Substitutions in a minibinder against NADH dehydrogenase subunit B7

The starting design is an 87-residue minibinder that lies along a helix and the N-terminal loop of its target, NADH dehydrogenase [ubiquinone] 1 beta subcomplex subunit 7 from Hydroidolina. All structures and binding outcomes here are computed predictions, not measurements.

Target sequence: MAATKSPFLKNAPASLPDEPSRRMIATQQEMMDAQVPLRFRDFCAHLYIPLMQCRYETSKAPWKCKEEKHEWEECEMADYYRRMRDKYRETLKKQAEEKAAAAAAAAESS

Starting design: MKMDLKNTSNESLGVLLVMYVSPSSYDYARQVLEEIKKRGLIETKEEREQFVKDAIALLPKDVGEPPFKSEPSEQYKKGIDFIEKNQ

Folding the sequences together gives this model.
């Protein structure tokens, strides 16, 4: 399905500030040793490992590990919105490039 | 760092607010909120709730799925809470 231009892009800021750089907190060895599922080997893996351990220790009881789950979920949602800001920033860049290309084409026809 | 929001649409301000109500980006969320308040867009409780609801509906949809299912209203609650704490 081809993307259509969203209403929120009308009169959007010309650019957004870059996201601060960051590094993985959990090391590759830590994730391998804890057998972190591949889909959770991300910036928040350092919080997923304690959650996995707590679930193992409590036999996955649904009323247990609430703090560990909350901390991990907060990190994952923050990461999700960071990715959303990255996508929005890329969309603004593409929009600006299209506008510049259109202006250049119009100037040549005069 | 200061954002230049003077010519930004109301719809874009809403989307930006919701996207920046997140750890490590609250300073930008405050700047966006100050512009929203200057425009008088959230003066009543009803206006505030509708503004955040509309902003959630306009979020980019091609970012992929979150890594877990969450209540659909989680970012809505964070948006409302942020506005209330920064009145």

The binder's first helix touches target Phe8, Pro13, Met84, Arg85 and Tyr88, while its loop from Leu59 to Phe68 follows the target helix from Lys87 back to Trp72. Each candidate is made from, and compared with, the parent sequence, meaning the best design so far. Residues belong to the binder unless marked as the target's.

The first candidate is p.Ser22Met + p.Glu71Met. Ser22 grazes target Ala78 and Arg85, and Glu71 has no steady contact. As a result of the pair, predicted affinity is neither gained nor lost, and the parent stays. Met22 rests on target Met77, Ala78 and Tyr81, and Met71 on target Met77 and Tyr80, but Pro23 leaves target Ala78. The added hydrophobic contact brings no evident benefit.

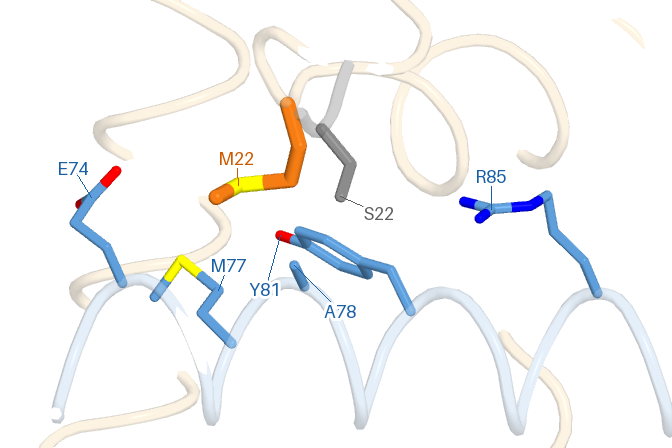
p.Ser22Met near target Met77, Ala78 and Tyr81, with the old side chain gray, the new one orange and target residues blue. Dashes in these pictures mark polar contacts in a single prediction; the text counts only contacts that most of the models share.

In p.Pro23Tyr + p.Leu59Ala, the original residues lie against target Ala78 and Met84, respectively. This yields a binder predicted to grip far less firmly, and it is dropped. No reliable pose emerges. Losing proline's rigidity or leucine's hydrophobic reach could be responsible.

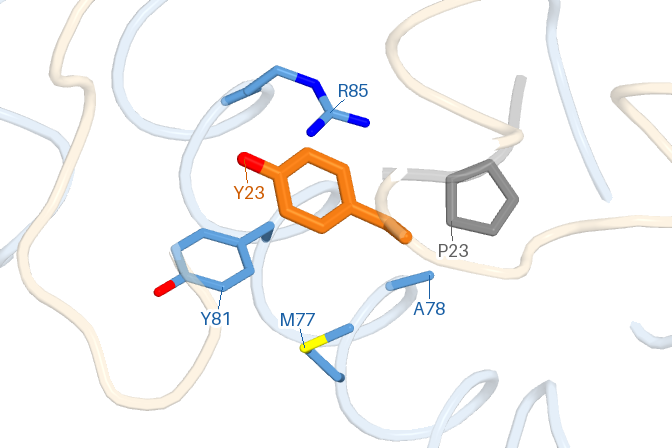
p.Pro23Tyr beside target Met77, Ala78, Tyr81 and Arg85.

Next is p.Leu5Ile + p.Asp62Glu. Leu5 brushes target Pro13, and Asp62 forms a salt bridge with target Lys87. In terms of predicted binding, this is a large step backward. The complex cannot be modelled with confidence, so contacts do not explain why such conservative substitutions fare badly.

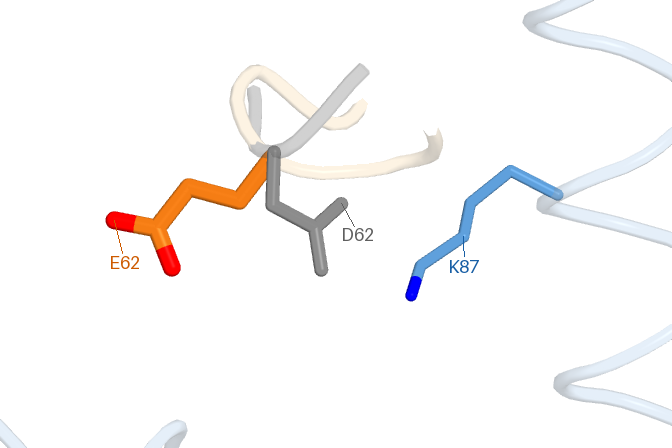
p.Asp62Glu beside target Lys87, with the variant laid onto the parent's pose.

With p.Thr8Leu + p.Asp62Tyr, the same salt-bridging aspartate changes along with a threonine that touches target Pro13. Relative to the parent, predicted binding deteriorates sharply, again without a dependable pose. The loop may prefer a short residue at position 62, though neither replacement is tested alone.

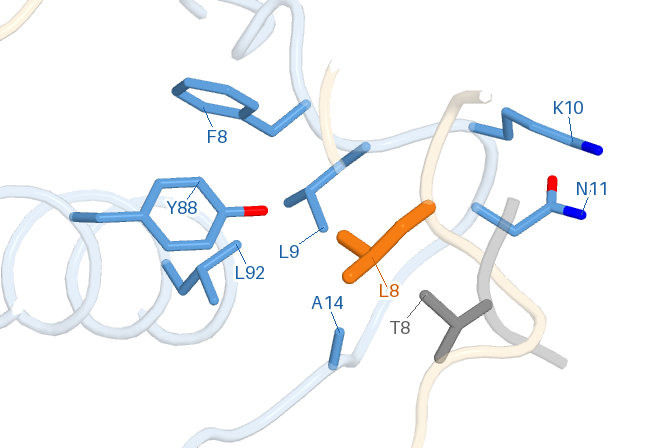
p.Thr8Leu near target Phe8, Lys10, Asn11 and Tyr88.

The pair p.Leu59Phe + p.Phe68Leu alters the contact with target Met84 and a ring seated against target Trp72, Glu73, Glu76 and Met77. Under these substitutions, predicted affinity goes down. Phe59 keeps target Met84 and adds target Tyr81, but Leu68 holds no steady contact, and the Asp62 salt bridge disappears. That end of the helix probably needs a broad hydrophobic ring.

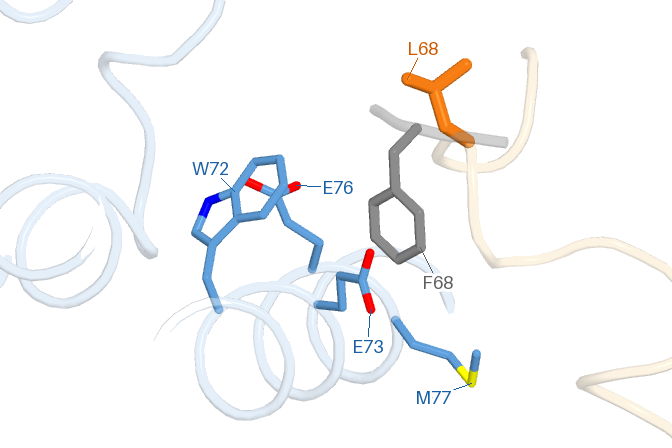
p.Phe68Leu beside target Trp72, Glu73, Glu76 and Met77.

In p.Ser12Asp + p.Val15Ile, the serine hydrogen-bonds to the backbone of target Phe8, and the valine leans on that same residue. The pair spares predicted affinity, and the parent is kept. Asp12 only skims target Tyr88, Ile15 shifts onto it, and Ser9 loses its bond to the backbone of target Lys10. These hydrogen bonds appear dispensable.

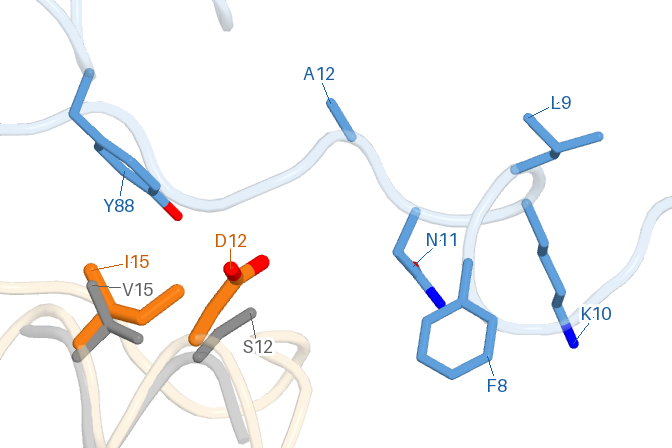
p.Ser12Asp + p.Val15Ile near target Phe8, Lys10, Asn11 and Tyr88.

The candidate p.Tyr20Asp + p.Tyr28Met replaces tyrosines lying on target Arg85 and Pro17, respectively. As a result, much of the predicted affinity is lost, and no trustworthy pose remains. Aspartate could in principle pair with arginine, but it lacks the flat face that a tyrosine offers the arginine side chain.

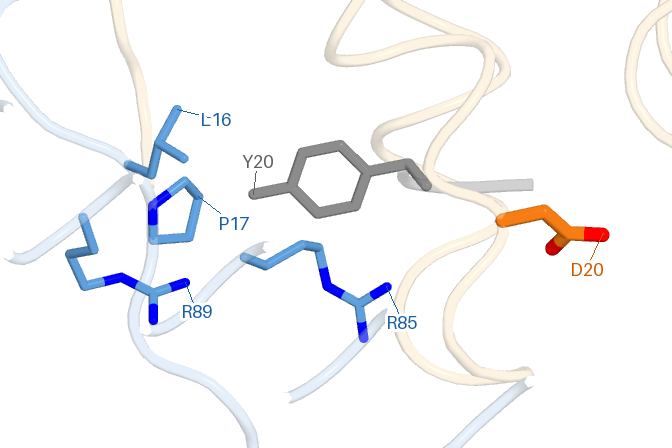
p.Tyr20Asp near target Leu16, Pro17, Arg85 and Arg89, with the variant laid onto the parent's pose.

In the fourth helix, p.Gln75Met + p.Gly79Val changes a glutamine touching target Tyr81 and a glycine with no stable contact. The resulting binder is expected to grip less firmly. Met75 still meets target Tyr81 and Val79 reaches nothing, while Pro23 and Val63 lose target Ala78 and Arg83, respectively. Valine's branched bulk may disturb the binder's own packing.

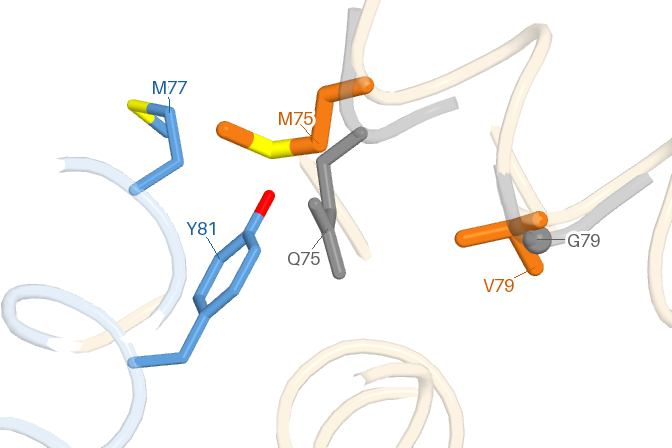
p.Gln75Met + p.Gly79Val near target Met77 and Tyr81.

Then comes p.Val18Trp + p.Phe68His, at a valine just reaching target Tyr81 and the ring beside target Trp72. For predicted binding, this is a step backward. Trp18 gains nothing from its size, and His68 keeps target Glu73 and Met77 but misses target Trp72 and Glu76. A smaller, more polar ring seems a poor stand-in, although Gln75 also slips off target Tyr81.

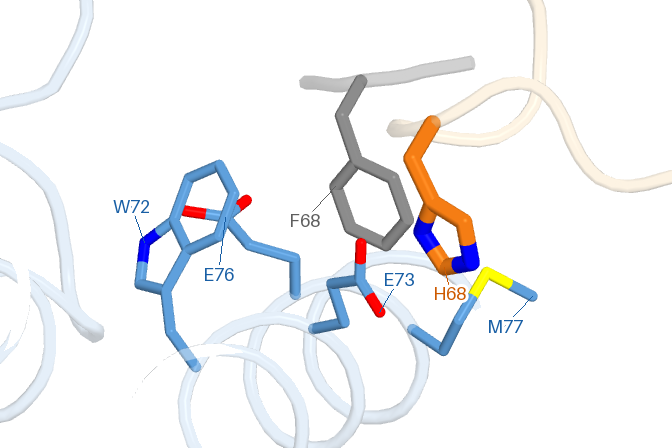
p.Phe68His beside target Trp72, Glu73, Glu76 and Met77.

In p.Leu58Asn + p.Tyr76His, the leucine grazes target Phe8 and the tyrosine has no lasting contact. Predicted binding improves, and this candidate becomes the parent. Asn58 only brushes target Pro7 and Phe8, and His76 stays off the target. Elsewhere, Leu59 gains target Tyr81, Pro60 target Tyr88, and Pro67 target Met77, while the Asp62 salt bridge goes. The benefit is probably indirect, through reseating of the long loop, and that salt bridge looks nonessential.

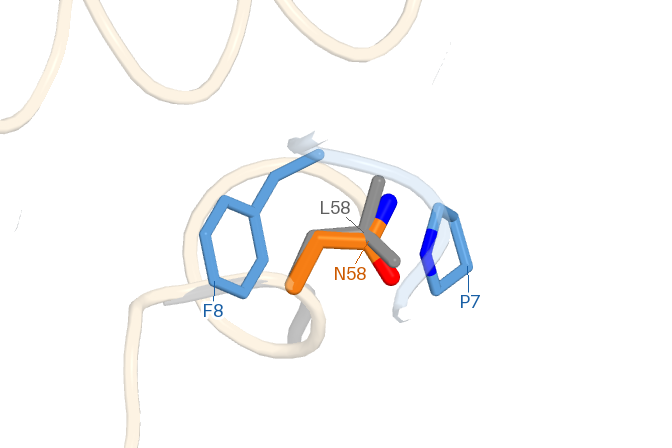
p.Leu58Asn beside target Pro7 and Phe8.

The pair p.Tyr28Val + p.Pro60Ile replaces the ring on target Pro17 and a proline now nestled against target Phe8, Met84 and Tyr88. Under it, predicted affinity holds steady, so the parent stands. Val28 keeps target Pro17, suggesting that a ring is unnecessary there. Ile60 loses steady contact, perhaps offset by new contacts from Met3 to target Pro13 and from Ser9 and Ser12 to target Asn11.

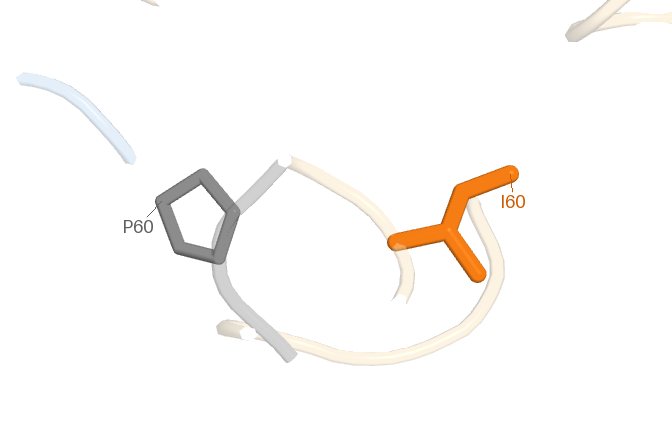
p.Pro60Ile, with the old binder laid onto the new pose and no target residue close enough to draw.

In p.Tyr20Asp + p.Val63Trp, the tyrosine covers target Arg85. The valine sits among target Tyr80, Arg83, Met84 and Lys87, with a backbone hydrogen bond to target Arg83. The pair severely compromises predicted affinity and leaves no credible pose. Tryptophan may crowd the valine's niche, but losing Tyr20 could suffice.

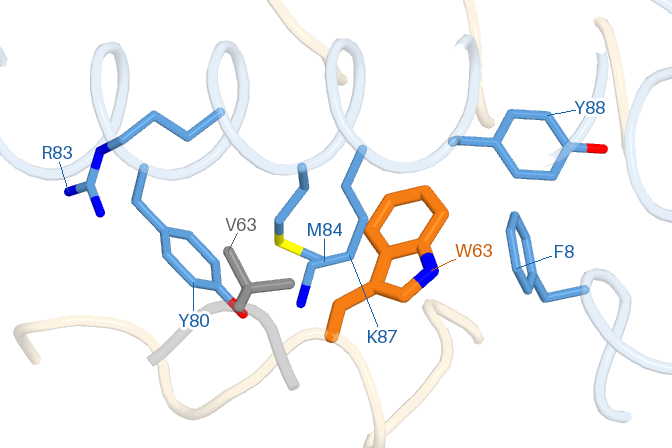
p.Val63Trp among target Tyr80, Arg83, Met84 and Lys87.

With p.Tyr20Arg + p.Lys61Asp, that tyrosine changes alongside a lysine at the fringe of target Lys87. As a result, predicted affinity falls steeply, and the pose is uncertain. Arginine might be repelled by target Arg85, but setbacks with both charges point more toward the missing ring.

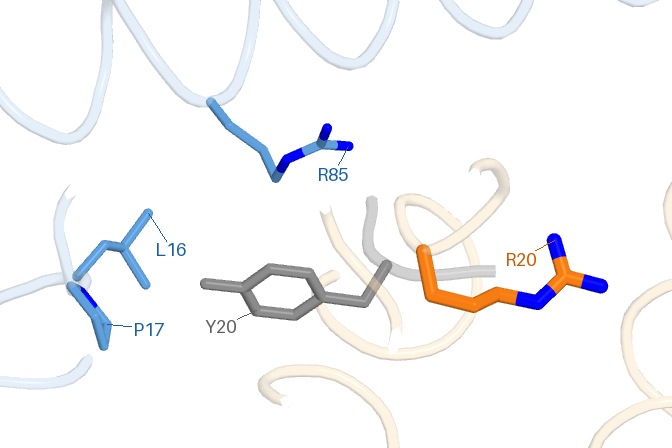
p.Tyr20Arg near target Leu16, Pro17 and Arg85.

In p.Ser12Pro + p.Ser25Thr, Ser12 hydrogen-bonds to the backbone of target Phe8 and Lys10, while Ser25 skims target Arg85. This yields a binder predicted to grip more firmly, and both substitutions carry forward. Pro12 fits against target Phe8 and Ala12, Thr25 settles on target Arg85, and Ser9 trades its bond to target Lys10 for another with target Asn11. Proline may steady the start of the helix while threonine's methyl adds packing, but their shares cannot be separated.

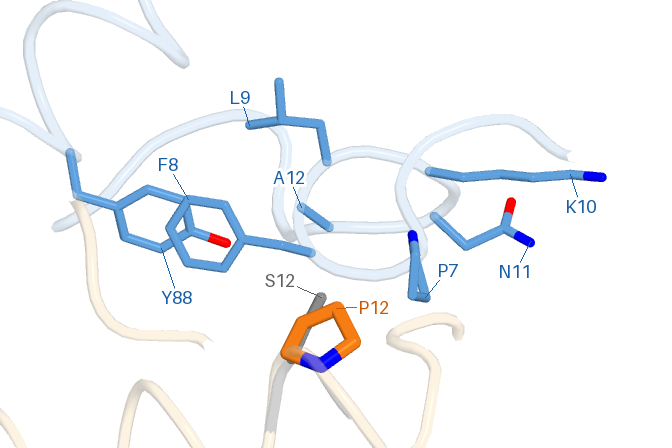
p.Ser12Pro near target Phe8, Asn11, Ala12 and Tyr88.

The candidate p.Tyr20Arg + p.Glu74Tyr changes the ring on target Arg85 and a glutamate in faint contact with target Met77. In predicted binding, it is a large step back, with no convincing pose. Loss of Tyr20 is the likeliest cause, since this outcome recurs with different partner substitutions.

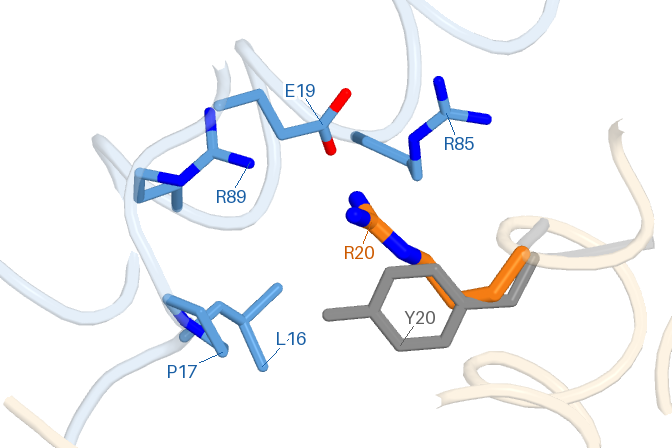
p.Tyr20Arg near target Pro17, Glu19, Arg85 and Arg89, with the variant laid onto the parent's pose.

In p.Met3Lys + p.Phe68Val, the methionine rests on target Pro17, and the phenylalanine spans target Trp72, Glu73, Glu76 and Met77. Relative to the parent, predicted binding deteriorates. Lys3 makes no steady contact, Val68 retains only target Glu73 and Met77, and Thr25 leaves target Arg85. Like leucine and histidine, valine probably covers too little of the patch.

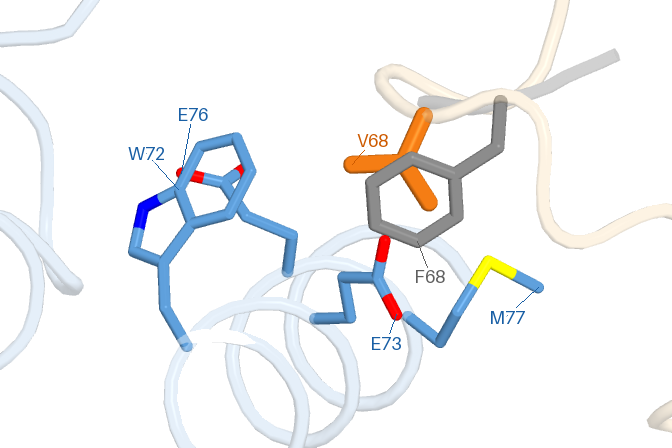
p.Phe68Val beside target Trp72, Glu73, Glu76 and Met77.

The pair p.Asn7Asp + p.Asn58Leu changes asparagines that graze target Asn11 and Phe8, respectively. Under it, predicted affinity holds steady, and the parent remains. Asp7 stays marginal, and the restored Leu58 touches target Pro7. This hints that the earlier gain does not depend on Asn58, though His76 is never tested alone.

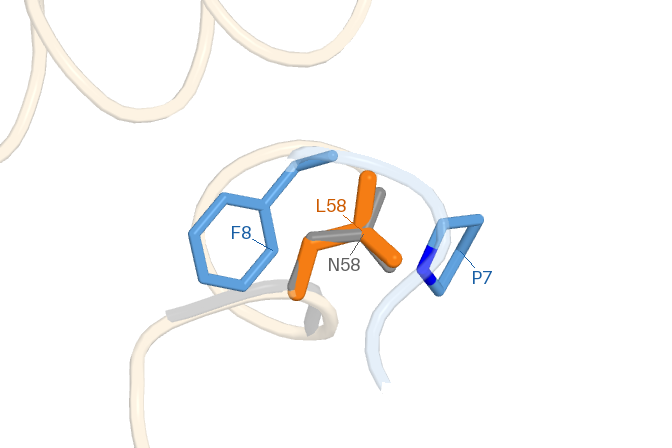
p.Asn58Leu beside target Pro7 and Phe8.

The best design overall carries p.Ser12Pro + p.Ser25Thr + p.Leu58Asn + p.Tyr76His. It has a confidently modelled interface and is predicted to bind far better than the start.

Final design: MKMDLKNTSNEPLGVLLVMYVSPSTYDYARQVLEEIKKRGLIETKEEREQFVKDAIANLPKDVGEPPFKSEPSEQHKKGIDFIEKNQ

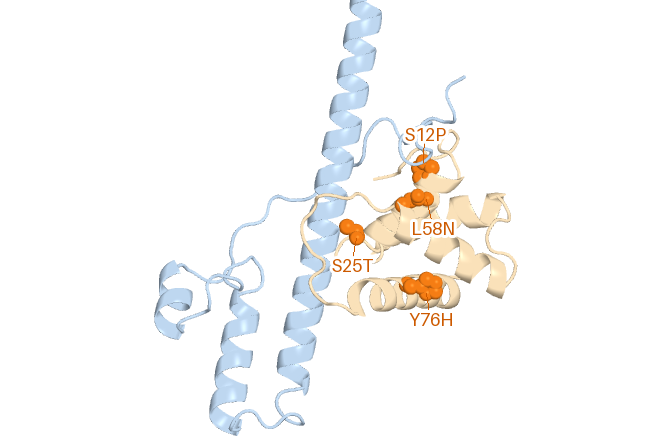
The whole final complex, with the target pale blue, the binder pale orange and side chains that differ from the start as orange spheres.

The predictions favor a binder that holds both the target's helix and its N-terminal loop, largely through nonpolar packing. The clearest preferences, though inferred from paired substitutions, are tyrosine at 20 against target Arg85 and phenylalanine at 68 across target Trp72, Glu73, Glu76 and Met77. Between them, the model places hydrophobic Met19, Leu59 and Val63 around target Met84. Val15 and Leu16 meet the target loop, where proline at 12 suits target Phe8 and Ala12. That proline with threonine at 25 is favored, as is histidine at 76 in the combination tried, while positions 28, 58 and 60 appear more forgiving.

The predictions argue against charge at 20 and smaller side chains at 68. More tentatively, they disfavor bulk at 23, 62, 63 and 79, and alanine at 59. Extra hydrophobic contact does not by itself raise predicted affinity, and the salt bridge to target Lys87 need not be preserved.